# Shaping a minibinder against PhoH

An arginine stands out on the target, phosphate starvation-inducible protein PhoH from Bacillales, placing a positive charge beside loops rich in phenylalanine, methionine and proline. Facing it is a helical minibinder of 82 residues. All structures and binding effects here are computed, not measured.

Target sequence: MSQLNILELNPSHAFSIKEPVDNSLNTTLIDEYELETTELSPYNVLYITEFVDQEYLLNHKEVISEFLNNGKVVVFCGHLFRDWLPGCSLMMPKKINHYKDYYVQPVPGAPLFEGVEVEDMVFNKGVAGFFARGYYRAPKDTEVCLTFTDGKVITYIDRHTSNGTIIVHSGRSLLGYNSDKKTTGKIRIQMLALLEQEVAQEVV

Starting binder: MTNEELEEKIEFLESAGVEEIEEVQDVLFDILENGAETLTSRQLFRIVYAVDEFQQKRLEAEDEEISEILNDLLEDLFEKQR

Modelled complex:
């Protein structure tokens, strides 16, 4: 019951993914437009990334709500532009006036970012850039994992809004941070550990 | 504006050089005024990404200035999506 069975949506257009994020996981990649006709019962994680067709997801949001109603896990790494994800606000843009405005801060003791250096998240070859483009107004009783320095929420875990777990990150797929040279490589490890924990809880 | 015109403007934003700052501002303003109601989520993502990459390139040019006009236009674009 704790084995991960991940269904990942392929955006299917200019940003189409040819392979699952990690071949060592039990991950199935489908065309996002096949979601409504795919049997979801084998899967315990629905993994959604930032370039999906959100008008399609809005029109089929009952599929996502039913998956959560069954106590399963939905992950969204992206910028919510349409209201298809329960409890998640539309993304609020972060205004950048100075390079320090790119800075983020892991929440002490929270999952996902333990031991990850802020410099590794924000700088690429000495140039500051977005680890996260914006923020969410996280629902009540969520576990906040990452914020901007002003406390605005980038990453959170919502175990209250539905019968399942909703993991939201305002940015690129957290499973994609697998560097063996930067501390950001710890993010993938911690994300896998979090997912294993959350799917195991549906048994308890 | 037509979807063809909108796509051409988005493609310009995706390819603009840092010296084209005035043209980038004019194009984003035109999208805001004349195209905002018809943007798909994918078009919104492309615009956000293109503007952020452009601002990043300006910051790399060592004047450490980003366009506050582009920031304001982008924020206004998001407000029109709500």
């Amino acid at each position: 019951m704790s084995q991960l069975n991940i269904l990942e949506l392929n955006p299917s257009h200019a940003f189409s993914i040819k392979e699952p994020v990690d071949n060592s996981l039990n991950t199935t990649l489908i065309d996002e437009y096949e979601l409504e006709t795919t049997e979801l019962s084998p899967y315990n994680v629905l993994y959604i990334t930032e370039f999906v067709d959100q008008e399609y997801l809005l029109n089929h949001k009952e599929v996502i709500s039913e998956f959560l109603n069954n106590g399963k896990v939905v992950v969204f790494c992206g910028h919510l532009f349409r209201d298809w994800l329960p409890g998640c606000s539309l993304m609020m843009p972060k205004k950048i006036n100075h390079y320090k405005d790119y800075y983020v801060q892991p929440v002490p003791g929270a999952p996902l970012f333990e031991g990850v250096e802020v410099e590794d998240m924000v700088f690429n070859k000495g140039v500051a850039g977005f680890f996260a483009r914006g923020y969410y107004r996280a629902p009540k009783d969520t576990e906040v994992c990452l914020t901007f320095t002003d406390g605005k929420v980038i990453t959170y875990i919502d175990r209250h809004t539905s019968n399942g777990t909703i993991i939201v990150h305002s940015g690129r797929s957290l499973l994609g941070y697998n560097s063996d040279k930067k501390t950001t490589g710890k993010i993938r490890i911690q994300m896998l550990a979090l997912l294993e924990q959350e799917v195991a809880q549906e048994v308890v | 504006m037509t979807n063809e015109e909108l796509e051409e403007k988005i493609e310009f934003l995706e390819s603009a050089g840092v010296e084209e700052i005035e043209e980038v501002q004019d194009v984003l303003f035109d999208i805001l005024e004349n195209g905002a109601e018809t943007l798909t989520s994918r078009q919104l993502f492309r615009i956000v990404y293109a503007v952020d990459e452009f601002q990043q390139k300006r910051l790399e040019a060592e004047d450490e200035e980003i366009s506050e006009i582009l920031n304001d236009l982008l924020e206004d674009l998001f407000e029109k999506q709500r």

That arginine, target R133, forms a salt bridge with binder D52. Binder helices 3 and 4 supply most of the starting contacts. Each trial makes swaps in the baseline, the best design so far. Residues belong to the binder unless marked as the target's.

## Trial 1: L44→W, F45→N, E60→R

Q: Is my colleague right that this variant should bind more poorly than the starting design?

A: Yes, predicted binding is far poorer. Originally, these helix 3 residues rest against the target: L44 on its F81, F45 on its E50 and F51, and E60 on its V127. The variant has no reliable modelled placement, so no single swap can be blamed.

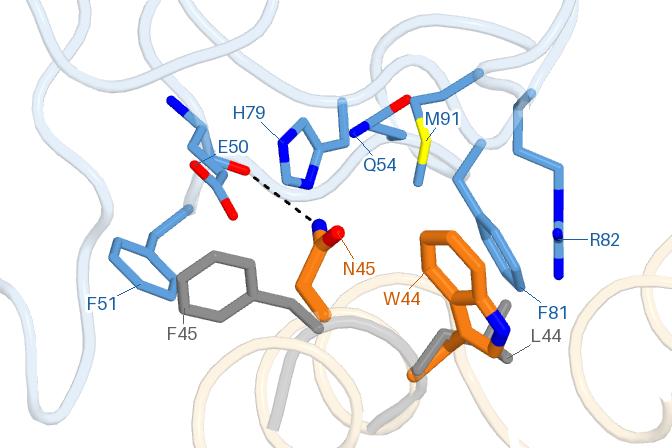
F45→N and L44→W near target E50, F51 and F81, with old side chains gray, new ones orange and target residues blue. Dashes in these pictures mark polar contacts in a single prediction; the text follows the consensus of the predictions, so the two can differ.

## Trial 2: V48→F

Q: Can V48→F be regarded as beneficial for engaging the target?

A: Yes, it is predicted to be beneficial. On helix 3, valine lies against target R133 alone, whereas phenylalanine also reaches target H79, M91 and P93. The larger ring probably fills a partly nonpolar hollow. Elsewhere, D52 and E68 gain hydrogen bonds to target Y102 and N97, respectively. V48→F joins the baseline.

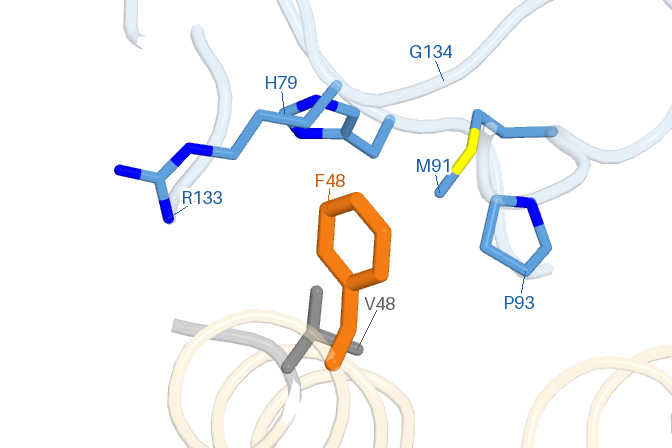
V48→F among target H79, M91, P93 and R133.

## Trial 3: F29→D

Q: Does F29→D make the association less stable?

A: No, computed stability is about the same. This helix 2 position holds no lasting target contact with either side chain, which may explain the indifference. The baseline keeps F29.

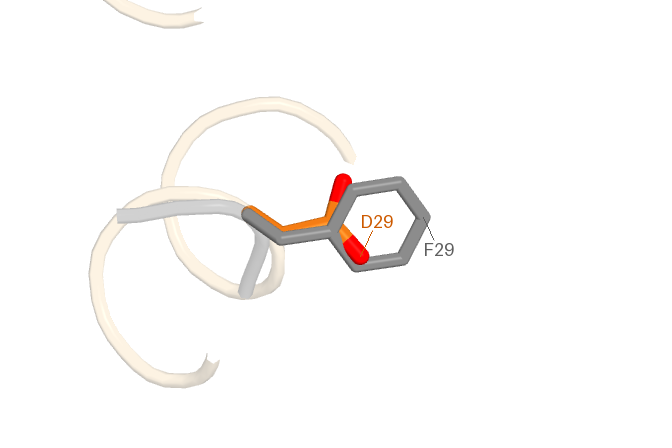
F29→D, with no target residue close enough to draw.

## Trial 4: T40→W

Q: Does T40→W hurt or help binding?

A: It hurts predicted binding badly. T40, in the loop before helix 3, only grazes target E55 and R82. With tryptophan, no dependable complex emerges, perhaps because the bulky ring lacks room. T40 stays.

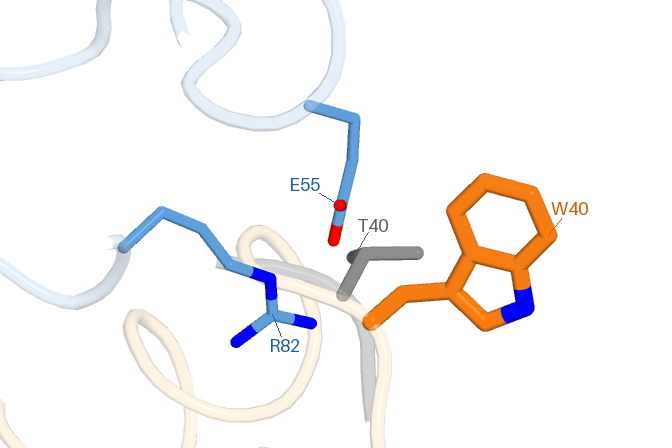
T40→W beside target E55 and R82.

## Trial 5: L39→I, R42→K, E68→V

Q: My colleague expects this variant to bind more poorly than the baseline. Do you agree?

A: Yes, modelled binding is much poorer. Loop position 39 keeps its backbone hydrogen bond to target R82. On helix 3, lysine still touches target D53 but loses arginine's contacts with target E32, F15 and F51. On helix 4, V68 cannot hydrogen-bond to target N97 as E68 does. The losses may add up, though none is tested alone. The baseline stands.

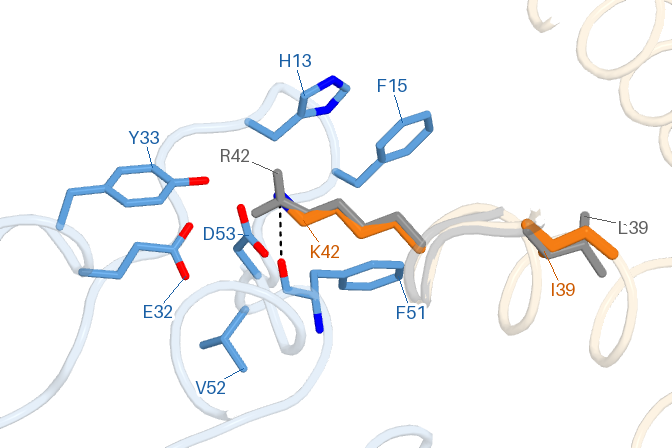
R42→K and L39→I, with target F15, E32, F51 and D53.

## Trial 6: E53→S, F78→L

Q: Can this pair be considered beneficial?

A: No, it is predicted to be inconsequential. On helix 3, serine replaces a salt bridge to target R133 with a hydrogen bond. On helix 4, leucine loses target M91 and M92 but retains target F81 and P93, apparently enough nonpolar contact. Neither swap is kept.

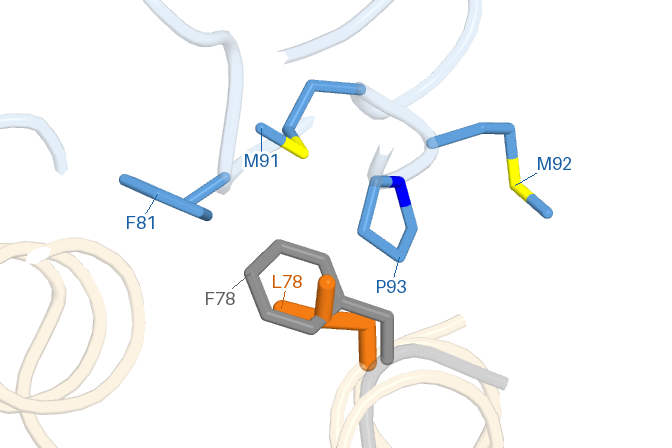
F78→L near target F81, M91, M92 and P93.

## Trial 7: E53→D, Q55→E, F78→W

Q: Do these swaps destabilize the association?

A: Yes, the computed association is far less stable. The shorter D53 loses the salt bridge to target R133, while position 55 has no steady partner before or after. W78 gives up target M92 but hydrogen-bonds to the backbone of target M91. These modest changes do not explain so large a drop. All are discarded.

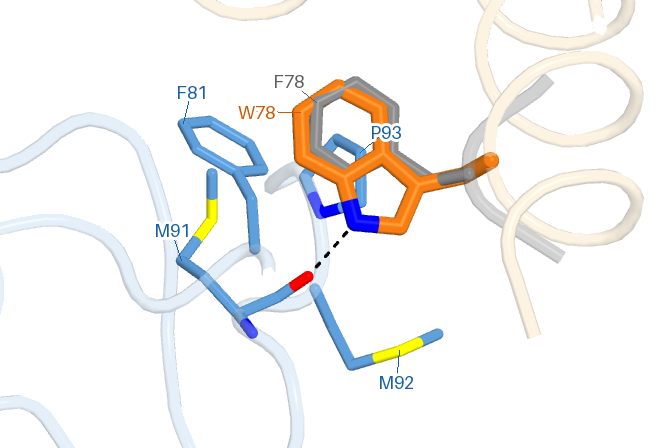
F78→W beside target F81, M91, M92 and P93.

## Trial 8: E53→L, L74→I, E79→Q

Q: Does this combination hurt or help?

A: Neither, by prediction. Position 74 on helix 4 stays nonpolar and keeps touching target P93. L53 loses the salt bridge to target R133, and Q79 loses contact with target M92, suggesting that both interactions are dispensable. The baseline is unchanged.

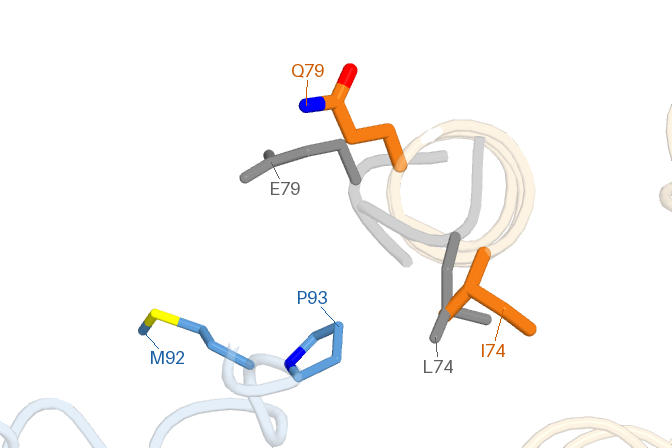
L74→I and E79→Q near target M92 and P93.

## Trial 9: R42→F, E75→H

Q: Is it true, as my colleague thinks, that this variant should bind more poorly?

A: No, predicted binding is comparable. F42 trades arginine's contacts, including the salt bridge to target E32, for packing against target H13. H75 exchanges a salt bridge to target K95 for packing against target M92 and K95. New packing may offset the lost charge pairs. Neither swap is adopted.

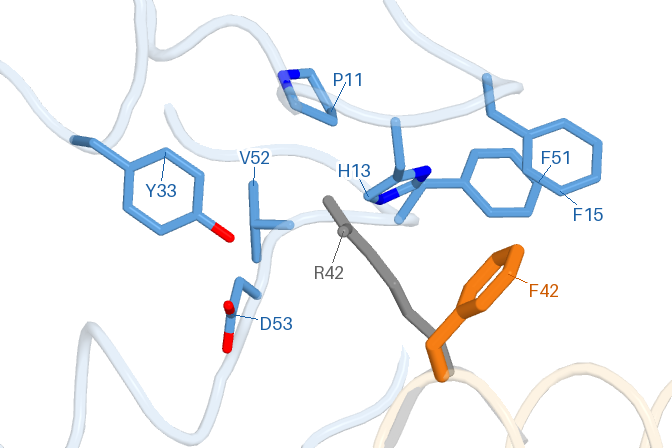
R42→F near target H13, F15, F51 and D53.

## Trial 10: F48→A, F78→I

Q: Can these swaps be regarded as beneficial?

A: No, they are computed to be detrimental. Alanine is too short to reach target H79, M91, P93 or R133, and I78 keeps only target F81 and P93. Leucine makes those same contacts in trial 6 without an overall penalty, so losing F48 is the likelier cause, though it is not isolated. The baseline holds.

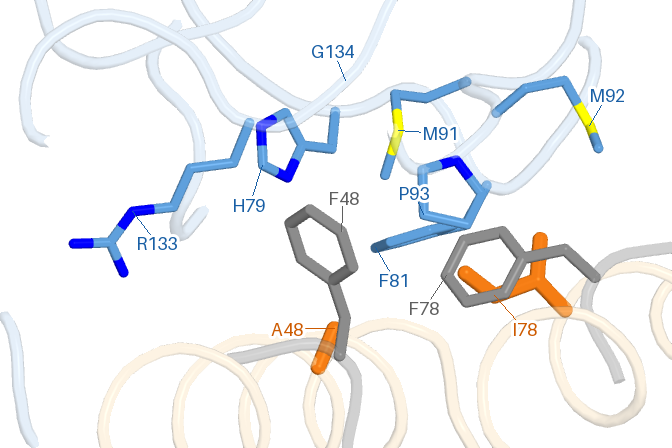
F48→A and F78→I among target H79, F81, M91, P93 and R133.

## Trial 11: Q56→R

Q: Does Q56→R make the complex less stable?

A: No, predicted stability is about the same. This helix 3 side chain shifts from target Y102 to target V127 and brings its positive charge near target R133. Repulsion may cancel any benefit of the new contact. The baseline stays as it is.

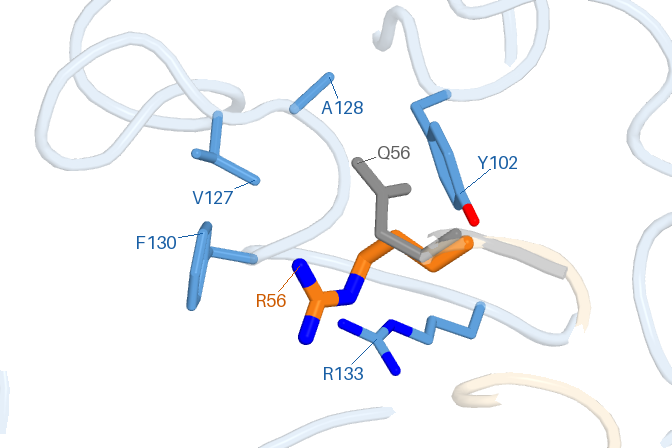
Q56→R near target Y102, V127 and R133.

## Trial 12: V24→I

Q: Would you say V24→I hurts or helps?

A: Neither, in the model. Both side chains are nonpolar, and neither steadily touches the target from helix 2. V24 remains.

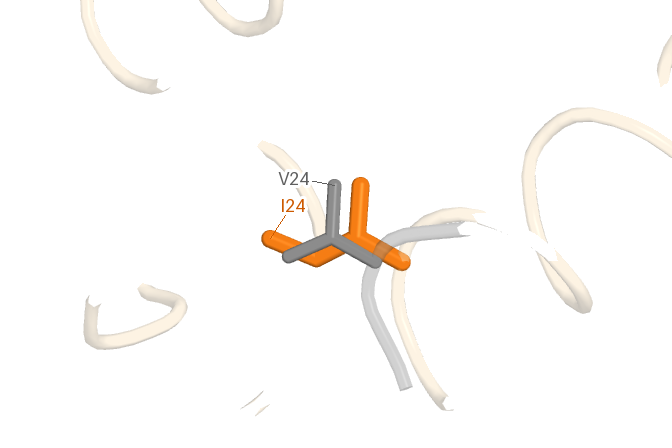
V24→I, with no target residue near enough to show.

## Trial 13: Q56→R, F78→V

Q: My colleague suspects this variant binds more poorly than the baseline. What is your opinion?

A: It is predicted to bind more strongly. R56 keeps target Y102 and adds target V127, though it lies near the like-charged target R133. The smaller V78 releases target F81 and M91 while holding target M92 and P93. Since Q56→R alone is neutral, the gain seems to need F78→V, by itself or together with the arginine. The contacts do not show why. Both swaps enter the baseline.

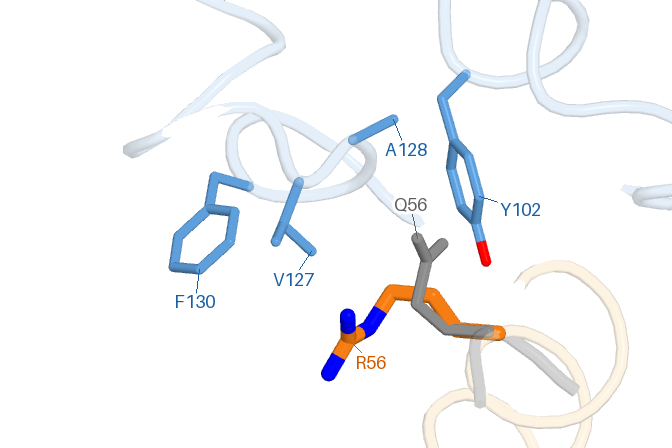
Q56→R beside target Y102, V127, A128 and F130.

## Trial 14: L44→I, F45→T, E53→S

Q: Can this set be counted as beneficial for engagement?

A: Yes, modelled engagement improves. I44 preserves the contact with target F81. T45 keeps target F51 but leaves target F15 and E50, while Y49 gains packing against target E50 and F51 and a hydrogen bond to that glutamate. Threonine may make room for the tyrosine, one helical turn away. S53 gives up the salt bridge to target R133. No swap can take sole credit, and all three join the baseline.

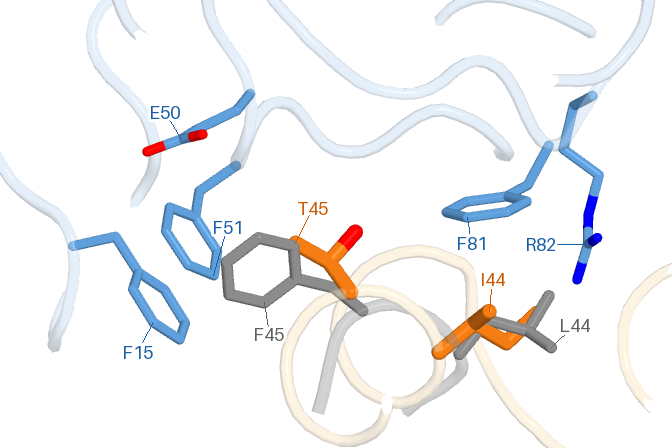
F45→T and L44→I near target F15, E50, F51 and F81.

## Trial 15: I21→V

Q: Does I21→V loosen the association?

A: No, expected stability is about the same. Neither side chain has a steady target contact from helix 2, although some contacts shift elsewhere. I21 stays.

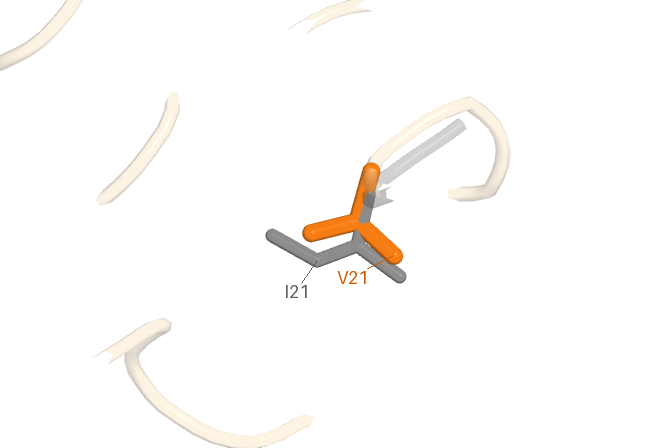
I21→V, with no target residue within drawing range.

## Trial 16: Y49→F, D52→E, E64→I

Q: Do these swaps hurt or help binding?

A: Neither, as computed. Lacking a hydroxyl, F49 loses the hydrogen bond to target E50 but still lies against target E50 and F51. E52 loses the salt bridge to target R133, yet still touches it and hydrogen-bonds to target Y102. On helix 4, I64 leaves target H98 and only brushes target N97. The surviving contacts apparently suffice, and the baseline stands.

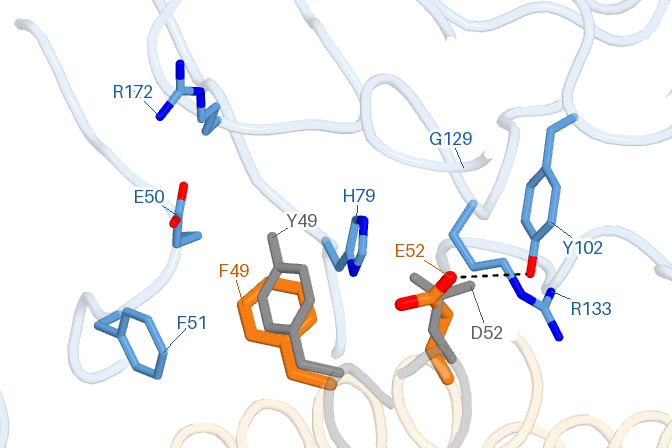
Y49→F and D52→E with target E50, F51, Y102 and R133.

## What this target wants

The best design carries L44→I, F45→T, V48→F, E53→S, Q56→R and F78→V. It is predicted to bind far better than the start, with a confidently modelled interface.

Final binder: MTNEELEEKIEFLESAGVEEIEEVQDVLFDILENGAETLTSRQITRIFYAVDSFQRKRLEAEDEEISEILNDLLEDLVEKQR

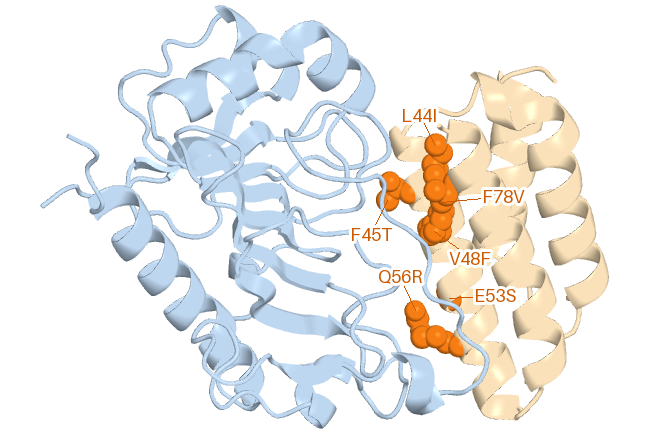
The whole final complex, with the target pale blue, the binder pale orange and side chains that differ from the start as orange spheres.

The predictions most clearly favor an aromatic ring at position 48, against target F81, M91 and P93. Around it, they favor a combination of aliphatic side chains at 44 and 74, compact ones at 45 and 78, and a ring at 49 against target E50 and F51.

Polar residues complete the modelled interface: S41 meets target Q54 and E55, R56 lies along target Y102 and F130, and N71 hydrogen-bonds to target I96 and N97. R42 pairs with target E32, D52 with target R133, and D72 and E75 with target K95, though several of these salt bridges appear replaceable.

The predictions disfavor tryptophan at 40, and also the combinations containing tryptophan at 44 or 78, alanine at 48, or lysine at 42 with valine at 68, where individual blame remains uncertain. The swaps tried on helix 2 make little predicted difference.